# Side-chain changes in a minibinder against a STAS domain protein

The target was a STAS domain-containing protein from Flavobacteriaceae.

Target sequence: MTSEIRIDDFRFKVEDNIIYCEVSNSYDSNQTEAAVEKIFSKVIASLSGGKYMPIIINIENVGFFKAIKIFKFLVNNSILNSLVLSKTFLVDSYLLKGVLTVYSFMYNPIIPDRVFKTLRMAIRHCDKNNIIFNGLS

Starting binder sequence: PITEEQRRAFESMLELAEKLKKKASPEEKKELEEIIEEFDIYLNSGGSFPKLKETAQKFINIIDRILN

Folding the sequences together gives this model.
């Protein structure tokens, strides 16, 4: 049975050694980067149980520019990068996927971020990370 | 040289720049027209990767201003 933690417009769960975060369509982009960072770090620390897991951040239901804003808060966040094995974002349009892919490329994150349009591809990427860093050594 | 995946991503930025230009102020429109031209030159003719990154950063800065 998976546990789920809901704080503000964020819902987190762990399934098969992957952290899932869903951002609600009611997300209010007036939250500060510091507030978002605090929510993510607190919840991930609680859910991880001392393990490093990849995270999938689902922003499919967030408006185009709100999605860019939340992405920017998370893509270059050193505290979040220290808590997860990798970051992957799930979007619902090829335009947003391309724009955020350039953002990720330009920001040069400590842990490379990937952007996908399908959950299957996001999970496949996370499974590879888990094999390489958690399951085979 | 950039990969095909990177090319498509930059084409997406070009598409967004075109959309933003339609509603932009005269000053922003001029900035966006320069950025669009630079992306078009690189995507059609190739060019310096440092220049492409510089152009992308200029566009990101415009988006940041819109977000704030």
């Amino acid at each position: 049975m998976t546990s789920e933690i809901r704080i503000d417009d964020f819902r987190f769960k762990v399934e098969d050694n992957i952290i899932y975060c869903e951002v609600s369509n009611s997300y209010d982009s007036n939250q500060t980067e510091a507030a978002v960072e605090k929510i993510f770090s607190k919840v991930i620390a609680s859910l991880s149980g001392g393990k490093y897991m990849p995270i999938i951040i689902n922003i499919e239901n967030v408006g185009f520019f709100k999605a860019i804003k939340i992405f920017k808060f998370l893509v270059n966040n050193s505290i979040l990068n220290s808590l997860v094995l990798s970051k992957t974002f799930l979007v619902d349009s090829y335009l947003l996927k391309g724009v955020l892919t350039v953002y990720s490329f330009m920001y040069n994150p400590i842990i490379p971020d990937r952007v996908f349009k399908t959950l299957r591809m996001a999970i496949r990427h996370c499974d590879k990370n888990n094999i390489i860093f958690n399951g085979l050594s | 040289p950039i990969t095909e995946e990177q090319r498509r991503a930059f084409e997406s930025m070009l598409e967004l720049a075109e959309k933003l230009k339609k509603k932009a102020s005269p000053e922003e429109k001029k900035e966006l027209e320069e950025i669009i031209e630079e992306f078009d030159i690189y995507l059609n003719s190739g060019g310096s990767f440092p220049k492409l990154k510089e152009t992308a950063q200029k566009f990101i800065n415009i988006i940041d201003r819109i977000l704030n």

All structures and binding outcomes described here were predicted by computation rather than measured.

## Trial 1: K53W

Lys53, in helix 3 of the binder, lay against target Met106 and was changed to tryptophan. Predicted binding was much weaker than for the starting design, which remained the parent. Trp53 still touched Met106, and binder Leu16 gained a contact with target Leu95, but binder Met13 lost its contact with target Tyr103. The bulky indole may have disturbed packing well beyond its own position.

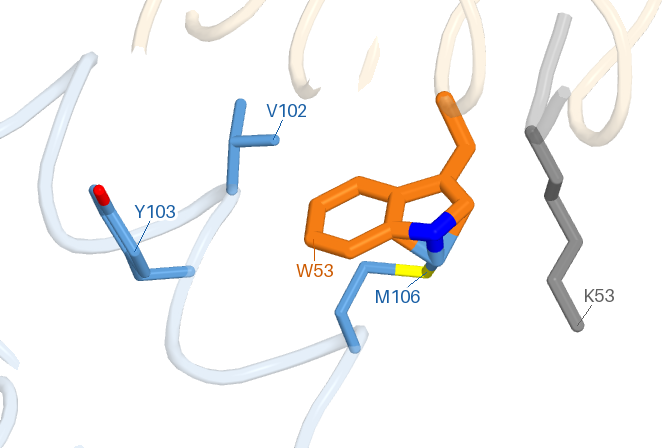
K53W near target Val102, Tyr103 and Met106, with the old side chain in gray, the new one in orange and target residues in blue. Here and below, any dashes link polar atoms that lie close in one sampled model; the text goes by what most predictions agree on, which may be fewer bonds.

## Trial 2: Q57Y

Binder Gln57, one turn further along helix 3, only grazed target Met106. Its replacement by tyrosine was strongly disfavored by the calculation. The variant could not be placed on the target with confidence, perhaps because a rigid ring needed more room than the flexible glutamine.

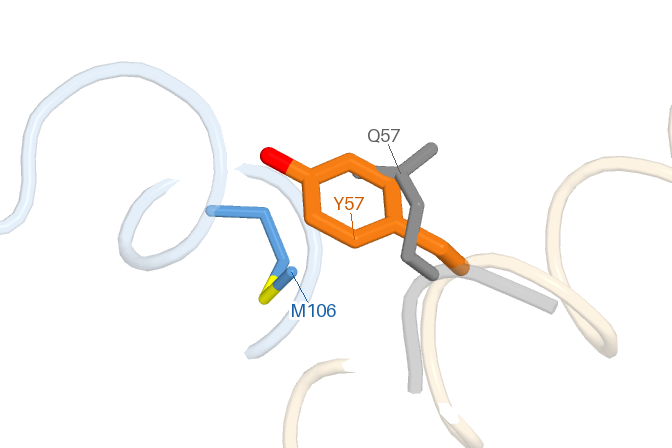
Q57Y beside target Met106.

## Trial 3: F10R

Arginine replaced Phe10, which rested on target Val102 from binder helix 1. The variant was predicted to bind more weakly than the parent. It adopted a different pose, in which Arg10 had no consistent contact with the target. A charged side chain was probably a poor substitute for a ring covering nonpolar surface.

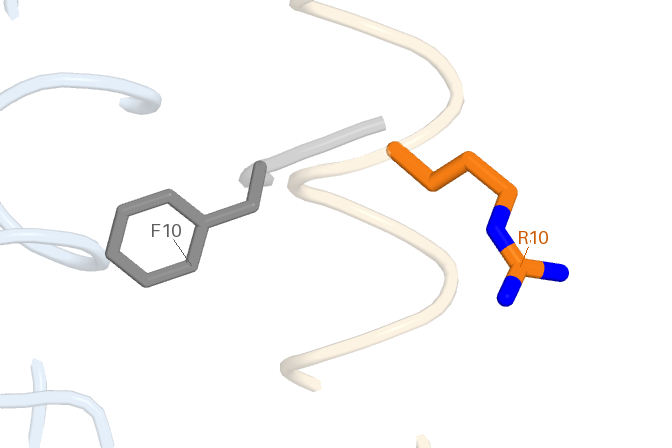
F10R, with the parent laid onto the new pose and no target residue near enough to be drawn.

## Trial 4: I60V

Ile60, in binder helix 3, touched target Tyr103 and Met106. Valine kept its branched shape but removed one carbon, and predicted binding became much weaker. No reliable bound arrangement emerged. So large a response to so small a change suggested that the full reach of isoleucine was needed here.

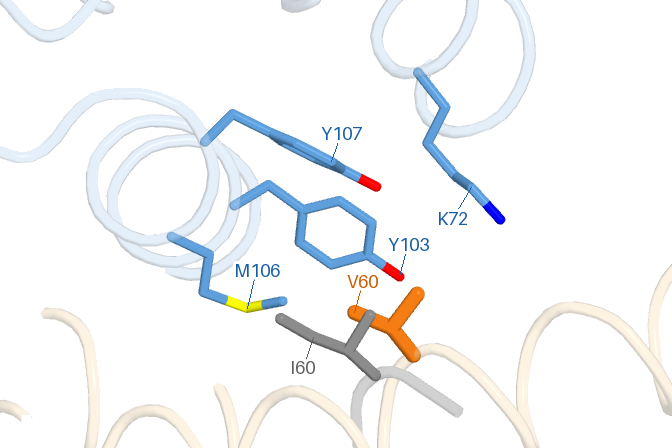
I60V among target Lys72, Tyr103, Met106 and Tyr107.

## Trial 5: L16Y

Binder Leu16, in helix 1, sat against target Phe64 and Val99 and was exchanged for tyrosine. The calculation strongly disfavored this change and left the binder's position uncertain. A longer, flat side chain ending in a hydroxyl probably fitted poorly into the hydrophobic space that leucine had occupied.

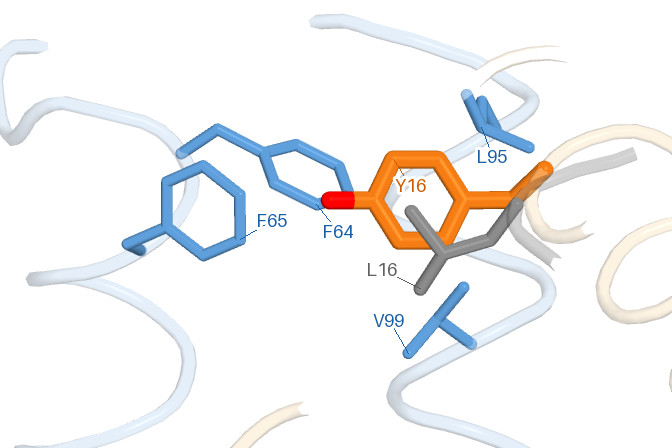
L16Y with target Phe64, Phe65, Leu95 and Val99.

## Trial 6: D64E

Asp64, near the end of binder helix 3, formed a salt bridge with target Lys72. Glutamate preserved the charge and added one methylene group. The variant was predicted to bind much more weakly, and its placement was unreliable. Negative charge alone appeared insufficient, and the salt bridge may have depended on the shorter reach of aspartate.

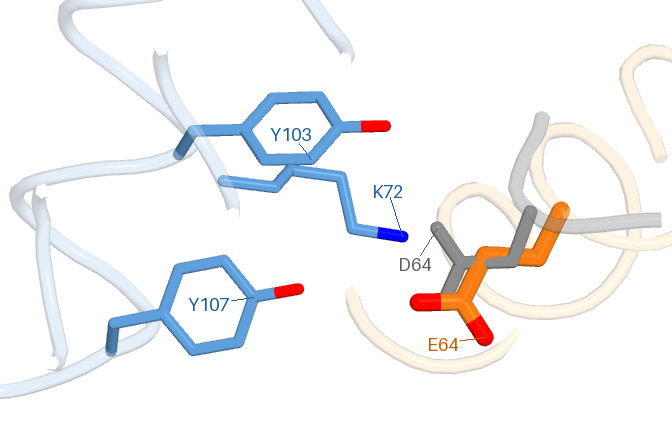
D64E laid onto the parent's pose, near target Lys72, Tyr103 and Tyr107.

## Trial 7: D64W

The same binder aspartate, paired with target Lys72, was next changed to tryptophan. Predicted binding was again much weaker, with no well-defined complex. Tryptophan cannot form a salt bridge and adds considerable bulk. Together, the two variants suggested that this position required a side chain both short and acidic.

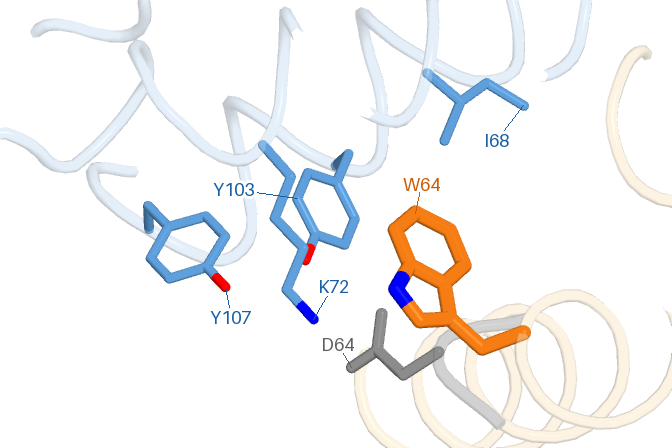
D64W with target Ile68, Lys72, Tyr103 and Tyr107.

## Trial 8: M13R

Met13 extended from binder helix 1 to target Val99, Val102 and Tyr103. With arginine in its place, the binder was predicted to bind much more weakly, and no trustworthy pose was obtained. Burying a charged group among these largely nonpolar residues would probably carry a high cost in lost hydration.

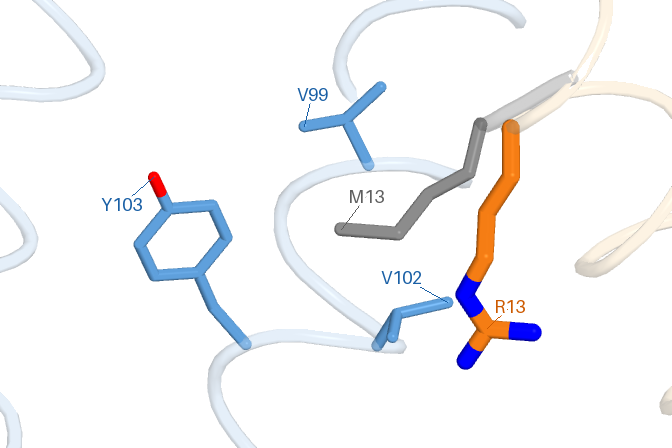
M13R laid onto the parent's pose, beside target Val99, Val102 and Tyr103.

## Trial 9: M13V

Valine, which is small and nonpolar, then replaced binder Met13 opposite the same target residues. This change was also strongly disfavored by the calculation, and the bound geometry was unresolved. Valine is shorter than methionine and less suited to a helix. Both results were consistent with a need for length and flexibility without charge.

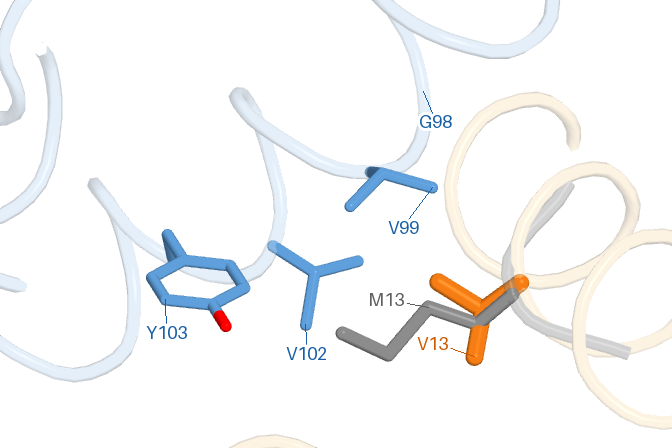
M13V with target Gly98, Val99, Val102 and Tyr103.

## Trial 10: A9Y

Ala9, in binder helix 1, contacted target Gly98 and Thr101 and was changed to tyrosine. Predicted binding fell far below that of the parent, and the binder had no dependable placement. Because glycine lacks a side chain, helices can approach closely there, and an aromatic ring probably held them apart.

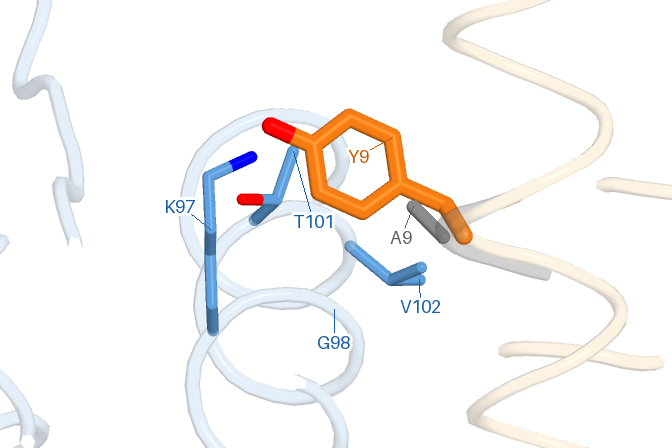
A9Y laid onto the parent's pose, near target Lys97, Gly98, Thr101 and Val102.

## Trial 11: F10L

Leucine replaced binder Phe10, the neighbor of target Val102. Predicted binding was weaker. In a shifted pose, Leu10 touched target Phe105, while binder Gln6 lay against target Pro109 and hydrogen-bonded to its backbone. However, binder Ala9 lost target Gly98 and Thr101, binder Ser12 also lost Gly98, and binder Arg8 approached the like-charged target Arg114. Since both leucine and arginine at position 10 altered the pose, the phenyl ring probably helped to seat helix 1.

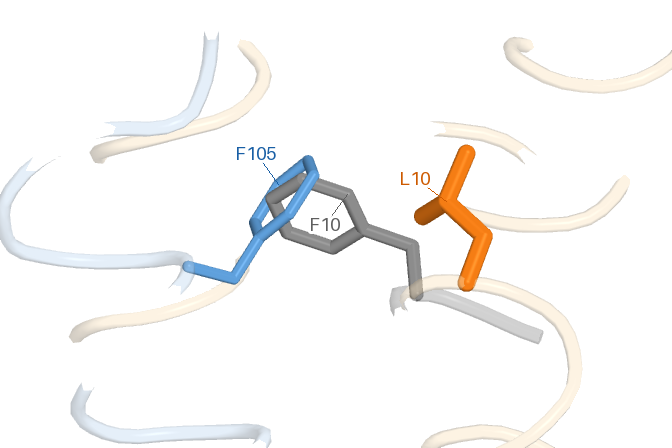
F10L beside target Phe105, with the parent laid onto the new pose.

## Trial 12: L20N

Binder Leu20, in helix 1, made only marginal contact with target Phe65. Its change to asparagine was strongly disfavored by the calculation, which gave no convincing complex. That slight contact hardly explained the result. Leucine may instead have supported the binder's own fold, a role poorly suited to a polar residue with low helix propensity.

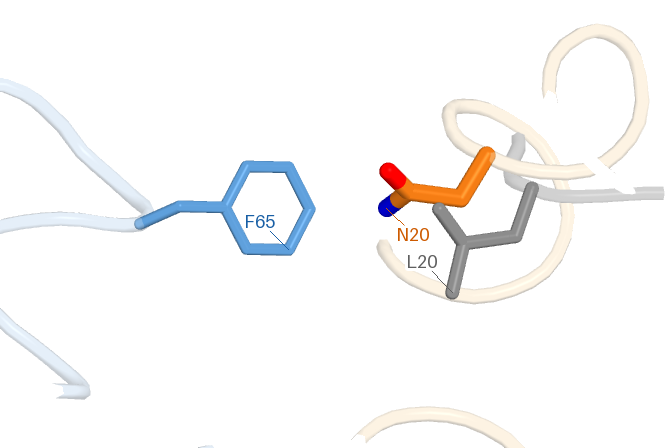
L20N laid onto the parent's pose, near target Phe65.

## Trial 13: F49Y

Phe49, in binder helix 3, lay against target Phe105, and the change to tyrosine added a hydroxyl to its ring. The variant was predicted to bind more weakly. Tyr49 retained the same partner, so the contacts offered no clear explanation. The hydroxyl may have been partly buried without a compensating hydrogen bond.

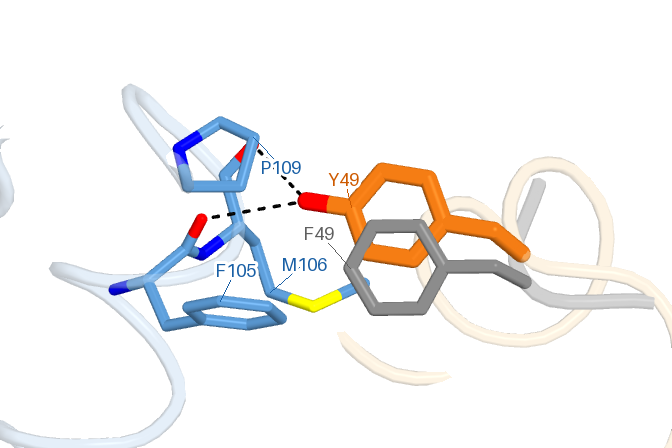
F49Y with target Phe105, Met106 and Pro109, the parent laid onto the new pose.

## Trial 14: K21R

Lys21, in binder helix 1, had no persistent contact with the target and was changed to arginine, which is also positively charged. Predicted binding was stronger, and the variant became the parent. Arg21 did not engage the target either, leaving the gain unexplained by contacts. Arginine may have stabilized the binder's own helix.

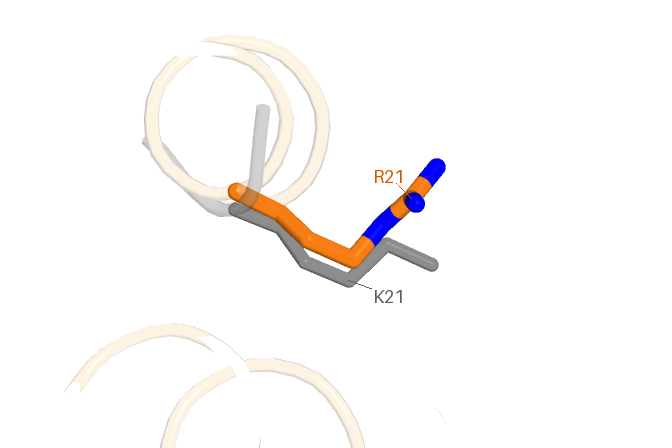
K21R, with no target residue close enough to be drawn.

## Trial 15: A56D

In the parent carrying K21R, aspartate replaced Ala56, a helix 3 residue that touched target Met106. The variant was predicted to bind much more weakly, and its position on the target was uncertain. A carboxylate pressed against methionine would probably lose water without gaining a partner for its charge.

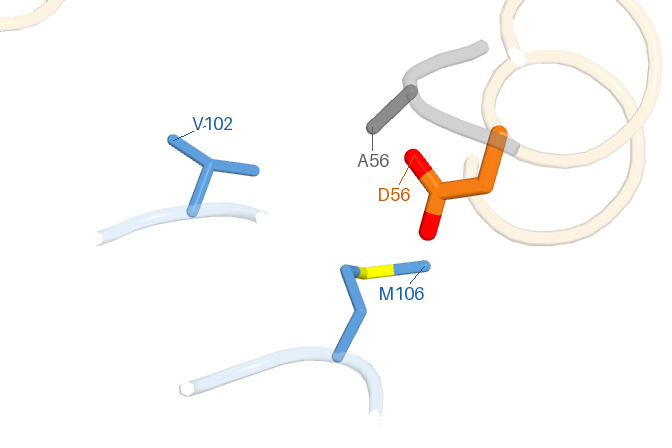
A56D laid onto the parent's pose, near target Val102 and Met106.

## Trial 16: A56Q

Binder Ala56, adjoining target Met106, was then changed to glutamine. The calculation strongly disfavored this variant too and did not settle on a pose. Because glutamine is neutral and comfortable in helices, charge could not account for both results. The position more likely had little tolerance for added size or polarity.

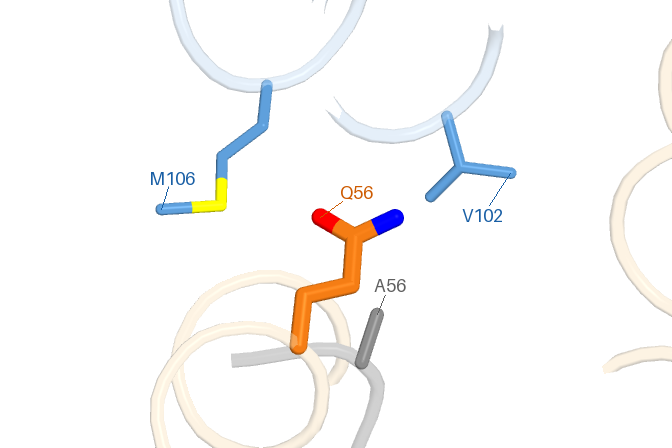
A56Q with target Val102 and Met106.

## Trial 17: F59A

Phe59, in binder helix 3, made no consistent contact with the target and was changed to alanine. The variant was predicted to bind more tightly and became the parent, now carrying K21R and F59A. Ala59 also stayed out of the interface, but binder Ala9 and Phe10 gained contacts with target Phe105, and binder Ile63 reached target Ile68. Removing the ring may have let the binder's helices settle into a better fit.

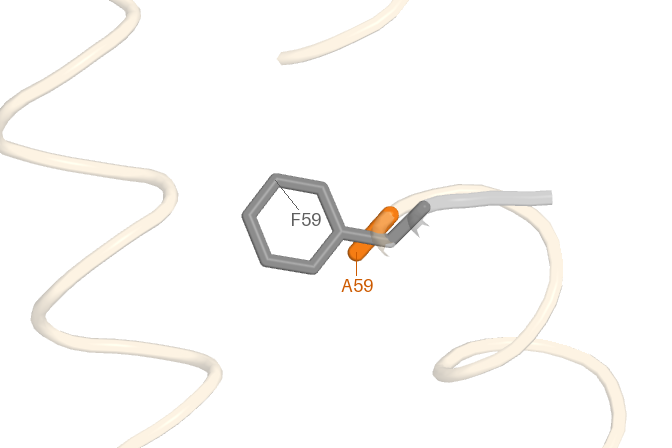
F59A, with no target residue near enough to be shown.

## Trial 18: Q6E

In this parent, Gln6 of helix 1 rested against target Phe105. Glutamate, similar in shape but negatively charged, left predicted binding essentially unchanged, and the parent was retained. Glu6 still touched Phe105, although binder Ile63 lost its contact with target Ile68. Packing at position 6 probably relied on the carbon chain that both residues share.

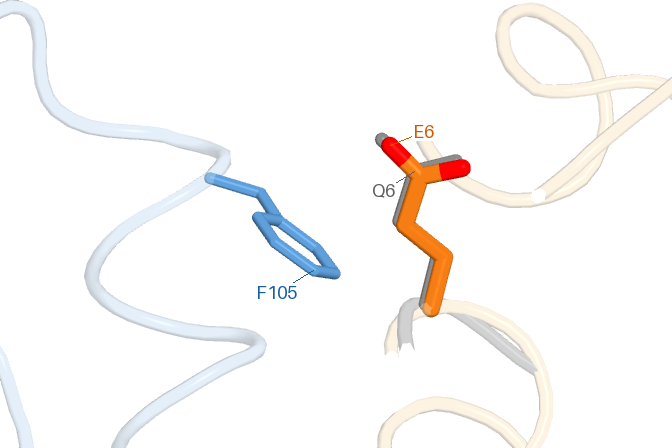
Q6E beside target Phe105.

## Trial 19: E54K

Binder Glu54, in helix 3, had no stable partner on the target, and the change to lysine reversed its charge. The calculation neither favored nor disfavored the variant, so the parent was kept. Lys54 likewise formed no lasting contact, suggesting that its charge mattered little to the interface.

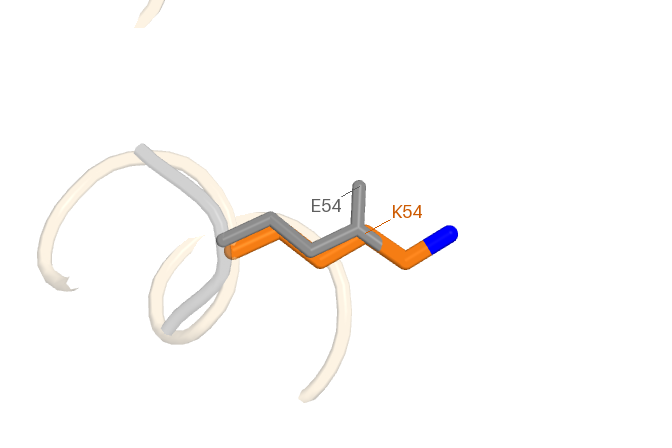
E54K, with no target residue close enough to appear.

## The final design and what the target favored

The best design came from trial 17 and carried K21R and F59A. It was predicted to bind much more tightly than the starting design, with a confidently modelled interface.

Final binder sequence: PITEEQRRAFESMLELAEKLRKKASPEEKKELEEIIEEFDIYLNSGGSFPKLKETAQKAINIIDRILN

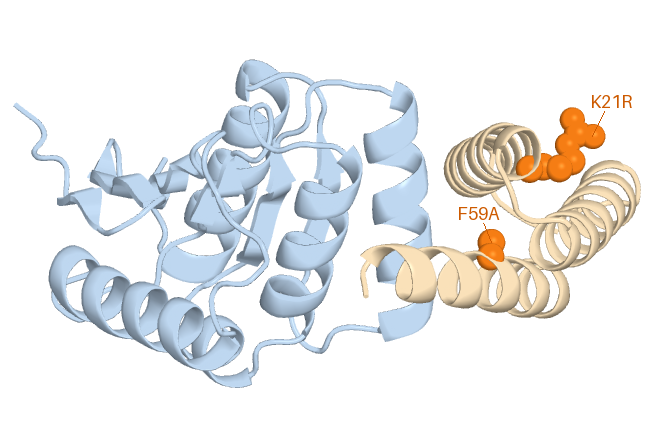
The final complex, with the target in pale blue, the binder in pale orange and the side chains changed by K21R and F59A as orange spheres.

The predictions favored a binder that covered a largely hydrophobic, helical surface using helices 1 and 3. In helix 1, they preferred a small Ala9 opposite target Gly98 and Thr101, an aromatic Phe10 against target Val102 and Phe105, a long, uncharged Met13 across target Val99, Val102 and Tyr103, and an aliphatic Leu16 against target Phe64 and Val99. In helix 3, they preferred Phe49 without a hydroxyl against target Phe105, a slender Lys53 along target Met106, and the full length of Ile60 against target Tyr103.

Salt bridges complemented this packing. Binder Asp64 paired with target Lys72, where the shorter acid was favored, and binder Glu5 paired with target Arg114. Glu5 was never varied, nor were binder Ile63 and Leu67, which extended the nonpolar contact to target Ile68 and Phe65, respectively.

The calculation disfavored large rings at binder positions 9, 16, 53, 57 and 64, arginine at 10 and 13, shortening at 10, 13 and 60, and polar replacements for Leu20 or Ala56. Even conservative changes at the interface could weaken predicted binding greatly. Overall, the predictions favored preserving the contacting side chains and adjusting positions outside the interface, with arginine at 21 and alanine at 59.